# Editing a minibinder against an OsmC-like protein

A cysteine in a loop, with two tyrosines and two acidic residues nearby, marks this site on an OsmC-like protein from Bacilli. The binder is a 94-residue miniprotein. All structures and binding effects here are predicted by computer, not measured in a laboratory.

Target sequence, possibly a single domain: MYKAQGTIKEGFTTTAVTSSGGKYKMFIEENSDGPMDLFSVAYVGCISMCAKGYFLRTYTLKNLQLNVELTVDYDNKKIVADIYVDRTEEQLACGDRQGVLDNIKLRCKVSHLLTSDLDINYNVKPLKK

Starting binder: NNKYSKKSLDEAKKAFEKVKDDLKDFIKNGKLSGKFKEVLEKAVKILEDFFGAEDKDKYDKEEILAAVRAVYGYRGKMPKGDQAQLFKLLQALN

Predicted structure:
């Protein structure tokens, strides 16, 4: 069970508190974090944890480095996640790419709440040089 | 630290024995990149020495696990049956 409380008073600046005590502030202005920015943070976090979880569950690799870059294109209903992992392209092609993708699709609860009309692409790649 | 349970060792040995001959054949007759061939040769030697040893406490658990992890990372170059045995081997030694 996940709960959050929001407070809005002056303008559209919103403060929110989660049941775990997390505190967040959201703004309406361009170039400030709004609801879509916080959604993107939640989603990139979920993807990052699920990608790392594949390597932990499969290999027991607790410290494998990865980085995720998420793009949410609201107007085109497109989401792209570029997932950079400490694996060679050959290793990714030999099963780890699909293993990461399968674990995200199985375990990323944030993505399970999204509508089916979104064009979502997960791209698993070696770390940037 | 460096100790495996008897159950884990029995499961690991069983999985290795089921895949060992295929790994050796793949090394000999496969079209392998130099890096993957090197990984397989090293891993087969390490695992044979480990499972053949009377005193397994002399072996570094992380070194054995690293060898299996390296082979499993290239599993897609092998038939599905061998991939399944390599996974069992990996999980038994984790």
């Amino acid at each position: 069970m996940y709960k959050a409380q929001g407070t809005i008073k002056e303008g559209f600046t919103t403060t929110a508190v989660t049941s775990s005590g997390g505190k967040y502030k959201m703004f309406i202005e361009e170039n400030s974090d709004g609801p879509m920015d916080l959604f993107s943070v939640a989603y990139v976090g979920c993807i990052s944890m699920c990608a790392k979880g594949y390597f932990l569950r499969t290999y027991t690799l607790k410290n494998l480095q990865l980085n995720v870059e998420l793009t949410v294109d609201y107007d085109n209903k497109k989401i792209v996640a570029d997932i950079y992992v400490d694996r060679t392209e050959e290793q990714l092609a030999c099963g780890d790419r699909q293993g990461v993708l399968d674990n995200i699709k199985l375990r990323c609860k944030v993505s399970h709440l999204l509508t089916s009309d979104l064009d979502i692409n997960y791209n698993v790649k070696p770390l940037k040089k | 630290n460096n100790k495996y349970s008897k159950k884990s060792l029995d499961e690991a040995k069983k999985a290795f024995e089921k895949v060992k001959d295929d790994l050796k054949d793949f090394i000999k007759n496969g079209k392998l990149s130099g890096k993957f061939k090197e990984v397989l040769e090293k891993a087969v030697k390490i695992l044979e020495d480990f499972f053949g040893a009377e005193d397994k406490d002399k072996y570094d658990k992380e070194e054995i696990l690293a060898a299996v992890r390296a082979v499993y990372g290239y599993r897609g170059k092998m038939p599905k049956g061998d991939q399944a045995q390599l996974f069992k081997l990996l999980q038994a030694l984790n």

Each round edits the parent, the best design so far, and is compared with it. Edited residues always belong to the binder, and the partners they contact belong to the target.

## Round 1: tyrosine in place of Arg69 and Arg75, phenylalanine in place of Tyr72, arginine in place of Gly73

In helix 3, Arg69 hydrogen-bonds to target Tyr59's backbone and packs against Tyr59 and Leu61, while Tyr72 rests on Thr58 and Tyr59. In the following loop, Gly73 grazes the target, and Arg75 forms a salt bridge with Asp96 and hydrogen bonds with Tyr54, Tyr59 and Gly95's backbone. How does the variant fare?

Prediction: It is far inferior by the score, with no reliable binding pose. Tyrosine lacks arginine's charge, a plausible cause among four edits.

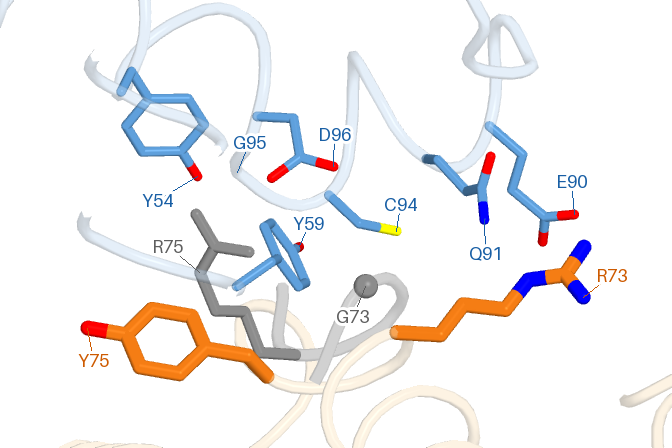
Tyrosine at 75 and arginine at 73, overlaid on the parent's pose near target Tyr59 and Asp96, with old side chains gray, new ones orange and target residues blue. Throughout, dashed lines are the polar contacts of just the one model drawn; a bond that most other predictions lack is treated as absent in the text.

## Round 2: leucine in place of Tyr72, proline in place of Gly73

Tyr72 covers target Thr58 and Tyr59, while Gly73 only brushes the surface. What do leucine and proline bring?

Prediction: Superior by the score, this design becomes the parent. Leu72 keeps only Tyr59, but Pro73 packs against Tyr59, Arg87 and Gln91. Binder Ser33 and Tyr74 gain hydrogen bonds to Glu90 and Gln91 respectively, while Arg69 stops packing on Tyr59. Proline may add contact surface and stiffen the loop.

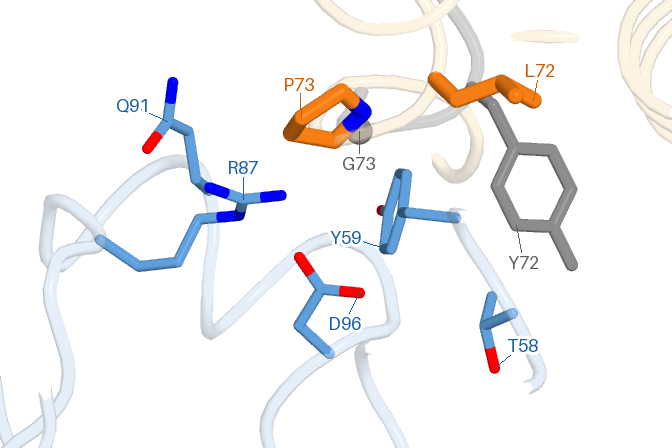
Pro73 and Leu72 beside target Thr58, Tyr59, Arg87 and Gln91.

## Round 3: valine in place of Arg69, leucine in place of Arg75

Arg69 now bonds to the backbones of target Tyr59 and Thr60, and Arg75 pairs with Asp96. Can hydrophobic side chains serve here?

Prediction: The score rates this far inferior, and no dependable complex emerges. Neither side chain donates hydrogen bonds, which probably matters.

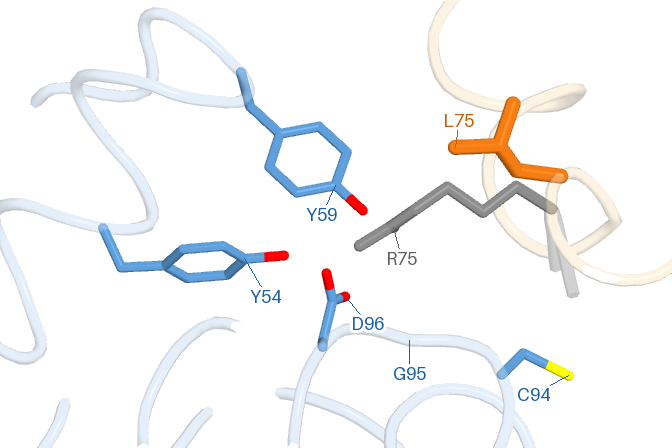
Leu75 overlaid on the parent's pose near target Tyr54 and Asp96.

## Round 4: glutamine in place of Pro73, phenylalanine in place of Tyr74, lysine in place of Arg75, methionine in place of Phe87

Pro73 and Tyr74 both contact target Gln91, Arg75 reaches Asp96, and Phe87 in helix 4 touches Thr58. What follows?

Prediction: The result is far inferior, its placement uncertain. Lysine keeps the charge but may not match arginine's fan of hydrogen bonds; the other edits could also be responsible.

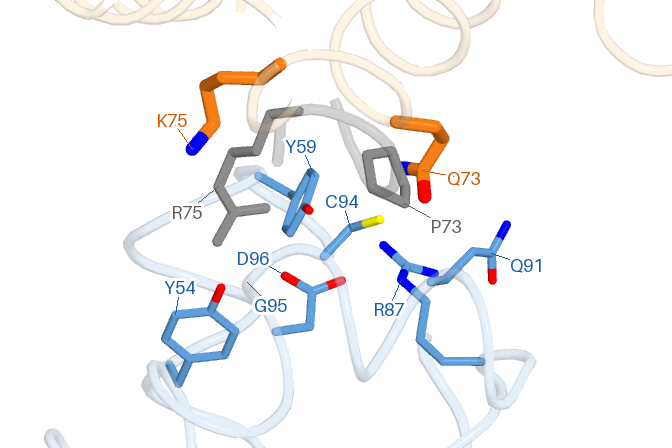
Lys75 and Gln73 overlaid on the parent's pose near target Gln91 and Asp96.

## Round 5: serine in place of Phe36, glutamate in place of Val39, tyrosine in place of Leu72, phenylalanine in place of Tyr74

Phe36 and Val39 in helix 2 lack steady target contacts. Leu72 touches Tyr59, while Tyr74 packs against Glu90 and Gln91 and hydrogen-bonds to the latter. How does this set compare?

Prediction: It is superior by the score and carries forward. Ser36 and binder Ser33's backbone gain hydrogen bonds to Glu90, Tyr72 regains Thr58, and Phe74 keeps its packing. Glu39 makes no lasting contact. Better pairing of Glu90 may outweigh several losses, including Arg75's bond to Tyr59.

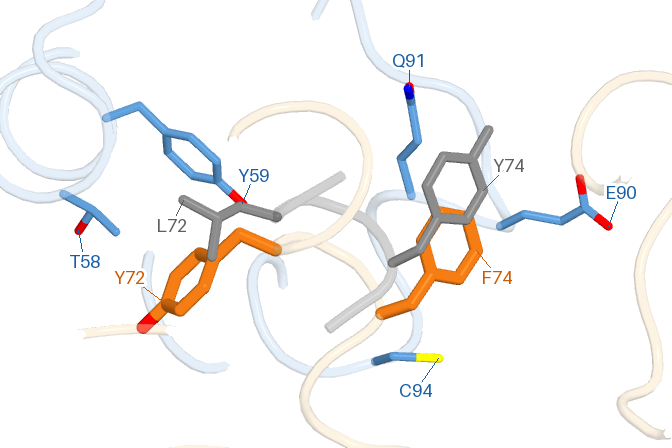
Phe74 and Tyr72 with target Thr58, Tyr59, Glu90 and Gln91.

## Round 6: valine in place of Ser33, alanine in place of Gly76

Both sit in loops: Ser33 bonds to target Glu90, and Gly76 bonds backbone to backbone with Cys94. What does a little more bulk do?

Prediction: The variant scores as far inferior and finds no convincing pose. Valine lacks the hydroxyl, and alanine's methyl may hinder the close backbone approach.

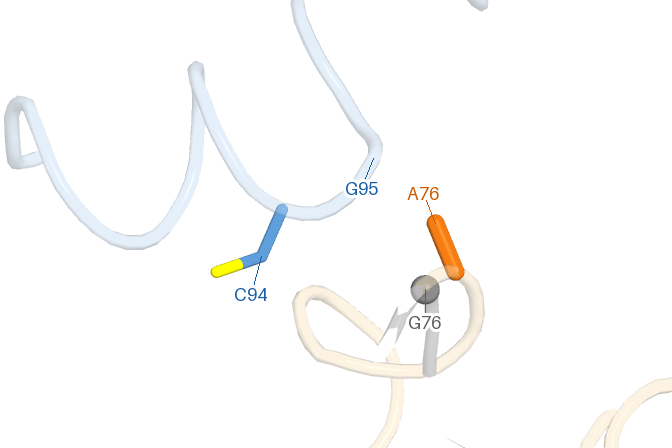
Ala76 beside target Cys94 and Gly95.

## Round 7: proline in place of Arg69, asparagine in place of Arg75

The arginines engage the target around Tyr59 and Asp96 respectively. Can these residues stand in?

Prediction: By the score they are far inferior, leaving the complex unresolved. Proline may distort helix 3, and asparagine is short and uncharged.

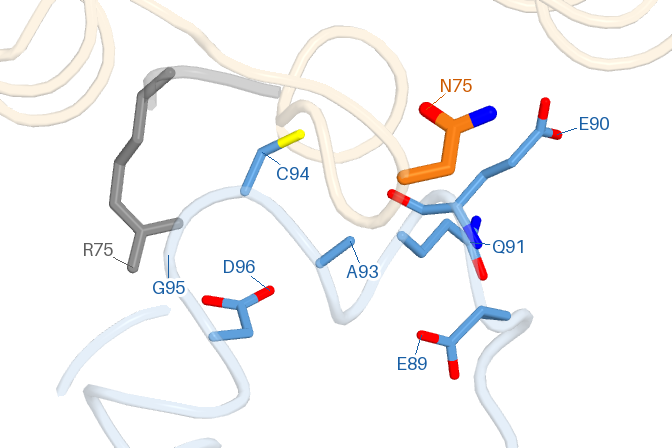
Asn75 overlaid on the parent's pose near target Cys94, Gly95 and Asp96.

## Round 8: threonine in place of Leu32, glutamine in place of Arg75

Loop residue Leu32 skims target Glu90, while Arg75 holds Tyr54, Gly95 and Asp96. How do neutral polar replacements perform?

Prediction: This design is far inferior, without a trustworthy pose. Since Leu32 contributes little contact, losing the salt bridge is the likelier cause.

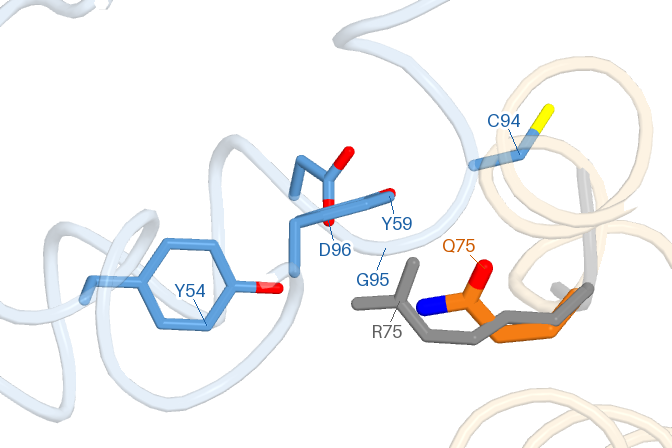
Gln75 overlaid on the parent's pose near target Tyr54 and Asp96.

## Round 9: threonine in place of Ile46, aspartate in place of Ala66

Neither Ile46 in helix 2 nor Ala66 in helix 3 steadily touches the target. What does added polarity do there?

Prediction: The pair proves superior by the score and is kept. Neither new residue engages the target, so contacts do not explain the gain.

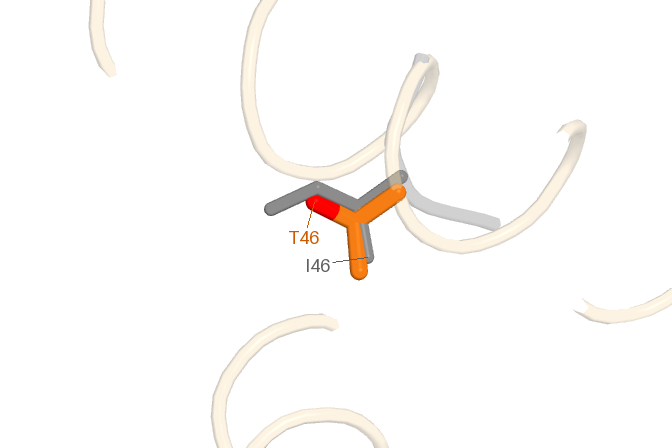
Thr46, with no target residue close enough to draw.

## Round 10: lysine in place of Ser33, tyrosine in place of Arg69 and Arg75, methionine in place of Tyr72

Ser33 bonds to target Glu90, Arg69 and Tyr72 meet Tyr59, and Arg75 pairs with Asp96. What happens when all four change?

Prediction: The score marks the variant far inferior, and its docking is unreliable. Disturbing several polar contacts at once probably accounts for it.

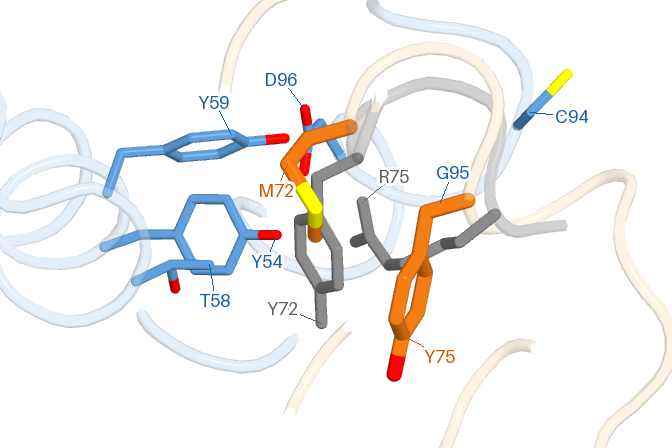
Tyr75 and Met72 overlaid on the parent's pose near target Tyr59 and Asp96.

## Round 11: threonine in place of Ser36, methionine in place of Arg69, phenylalanine in place of Tyr72, valine in place of Leu90

Ser36 bonds to target Glu90 and Arg69 to the Tyr59 and Thr60 backbones. Tyr72 and helix 4's Leu90 both touch Thr58. How do similarly shaped residues compare?

Prediction: They are far inferior by the score. Thr36 and Phe72 preserve their contacts, but Val90 hardly reaches Thr58, and Met69 retains only packing on Tyr59. The missing backbone hydrogen bonds are a likely cost.

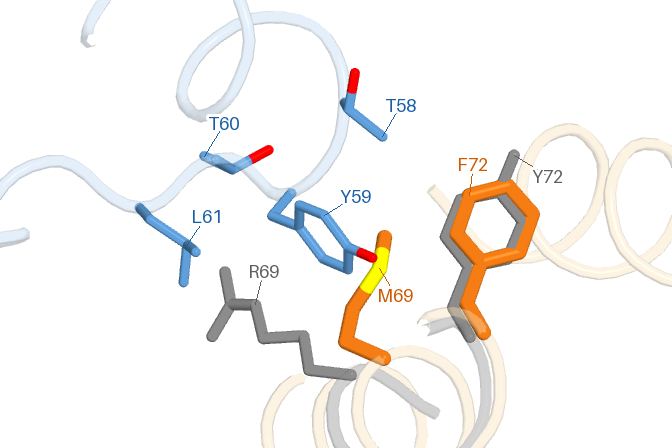
Met69 and Phe72 with target Thr58, Tyr59, Thr60 and Leu61.

## Round 12: arginine in place of Lys31, alanine in place of Ser33, aspartate in place of Tyr72, phenylalanine in place of Arg75

Loop residue Lys31 grazes target Glu90, which Ser33 bonds to. Tyr72 lies against Tyr59, and Arg75 meets Asp96. Where does this combination land?

Prediction: It lands far inferior, with no settled pose. Losing a hydroxyl, aromatic packing and the salt bridge could each contribute.

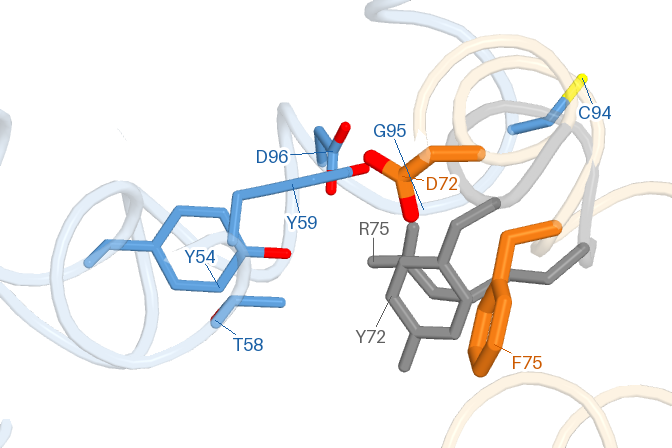
Phe75 and Asp72 overlaid on the parent's pose near target Tyr59 and Asp96.

## Round 13: arginine in place of Ser33, isoleucine in place of Tyr72

Ser33 bonds to target Glu90 through both side chain and backbone, and Tyr72 spans Thr58 and Tyr59. What changes?

Prediction: The design is far inferior by the score, despite a few contacts gained elsewhere. Arg33 keeps the backbone bond, but its side chain merely packs against Glu90, forming no salt bridge. Ile72 loses Thr58. Leucine did too in round 2, so suspicion leans toward the lost serine hydroxyl.

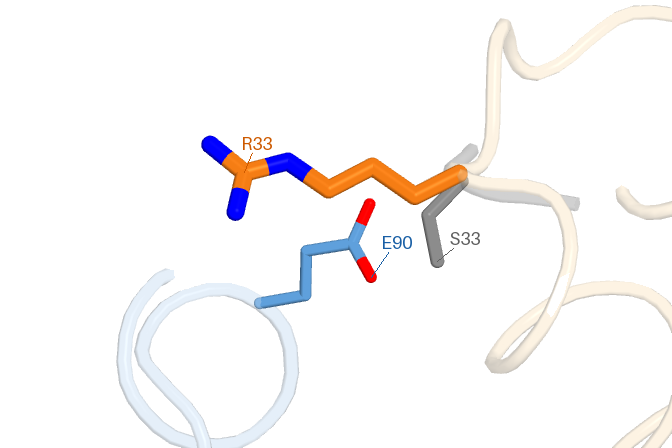
Arg33 beside target Glu90.

## Round 14: arginine in place of Lys13, alanine in place of Tyr59, asparagine in place of Tyr72, leucine in place of Phe74

Lys13 in helix 1 and the binder's own Tyr59, in a loop, lack steady target contacts. Tyr72 packs on target Thr58 and Tyr59, and Phe74 on Glu90. What is the effect?

Prediction: A far inferior score accompanies an uncertain pose. Removing two interface rings may leave too little packing.

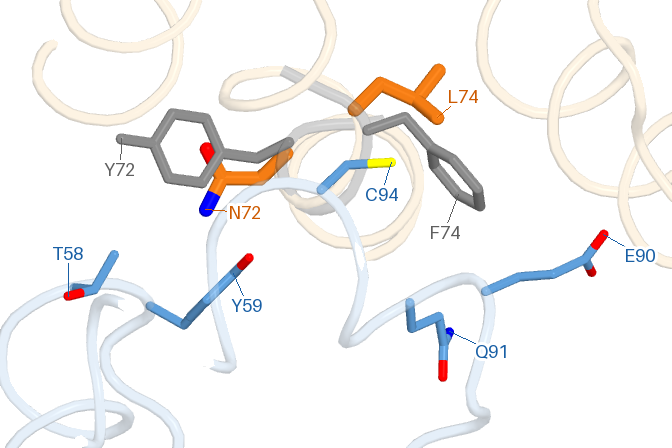
Asn72 and Leu74 overlaid on the parent's pose near target Tyr59 and Glu90.

## Round 15: glycine in place of Pro73, tyrosine in place of Phe74

Pro73 sits against target Tyr59 and Gln91, and Phe74 against Glu90. How do the starting residues perform now?

Prediction: The score finds them far inferior. Gly73 makes only glancing contact and Tyr74 packs on Gln91 instead, though Arg75 regains its bond to Tyr59. Tyr74 coexisted with proline in round 2's gain, so losing proline's packing and rigidity seems the likelier cause.

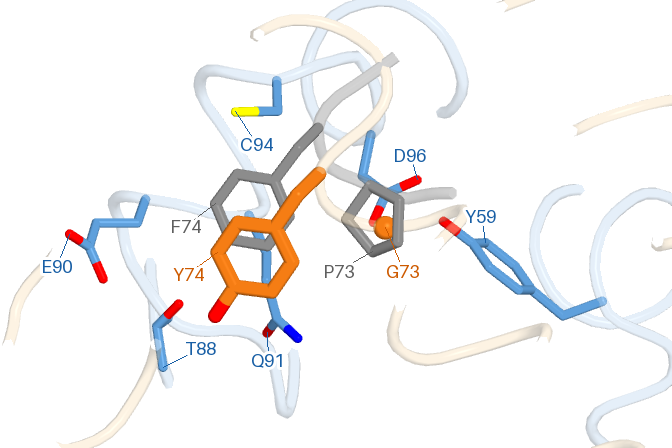
Gly73 and Tyr74 with target Tyr59, Glu90 and Gln91.

## Round 16: aspartate in place of Lys18, phenylalanine in place of Tyr59, alanine in place of Gly81, lysine in place of Phe87

These binder residues lie in helix 1 (Lys18), a loop (Tyr59) and helix 4 (Gly81, Phe87), none now in steady target contact. How does the variant rank?

Prediction: It is superior by the score and becomes the parent. The replacements make no steady contacts either, so the interface offers no explanation. Alanine might stabilize helix 4.

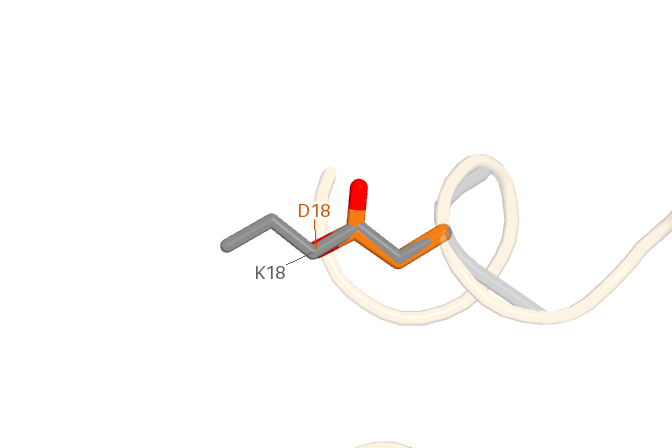
Asp18, with no target residue close enough to draw.

## Round 17: methionine in place of Arg75, glutamate in place of Leu90

Arg75 ties together target Tyr54, Gly95 and Asp96, while Leu90 brushes Thr58 and Tyr59. What do these swaps yield?

Prediction: The outcome is far inferior by the score, with no credible pose. Methionine is long but presumably cannot replace arginine's charge and hydrogen bonds.

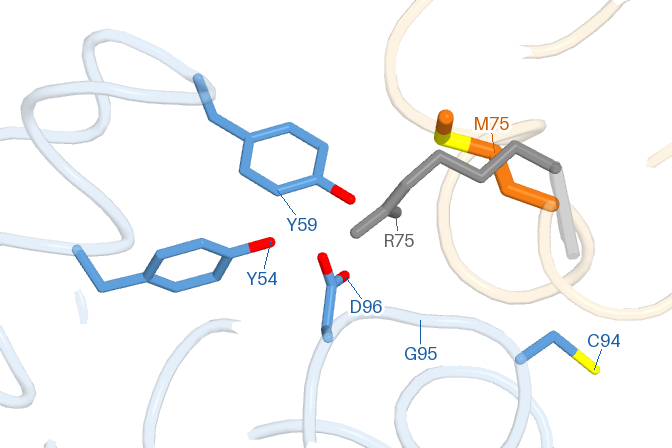
Met75 overlaid on the parent's pose near target Tyr54 and Asp96.

## What does this target want from a binder?

The best design comes from round 16 and builds on rounds 2, 5 and 9, with Tyr72 restored. It is far superior to the start by the score, and its predicted interface is confident.

Final binder: NNKYSKKSLDEAKKAFEDVKDDLKDFIKNGKLSGKSKEELEKAVKTLEDFFGAEDKDKFDKEEILDAVRAVYPFRGKMPKADQAQLKKLLQALN

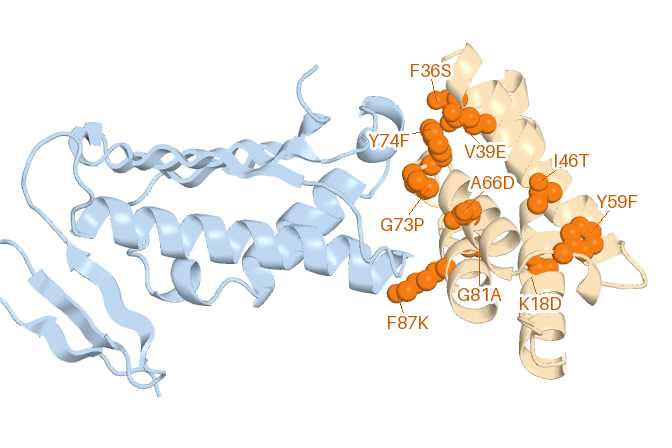
The final complex, with the target pale blue, the binder pale orange and side chains differing from the start as orange spheres.

The predictions favor arginine at binder position 75, pairing with target Asp96 and bonding to Tyr54 and Gly95, and another at 69, bonding to the Tyr59 and Thr60 backbones. They favor small hydroxyl residues at 33 and 36 for Glu90, and glycine at 76 for the backbone bond to Cys94. For packing, they favor tyrosine at 72 over Thr58 and Tyr59, proline at 73 against Tyr59 and Gln91, and an aromatic ring at 74 beside Glu90 and Gln91. Binder Lys77 also rests on Cys94, and binder Asn94 bonds to Thr60.

Above all, the predictions argue against replacing Arg75: every variant without it, even with lysine, lacks a reliable pose. They also disfavor replacing Arg69 or Ser33, removing Pro73, or putting small polar residues at 72. Because edits always come in groups, each of these preferences remains an inference.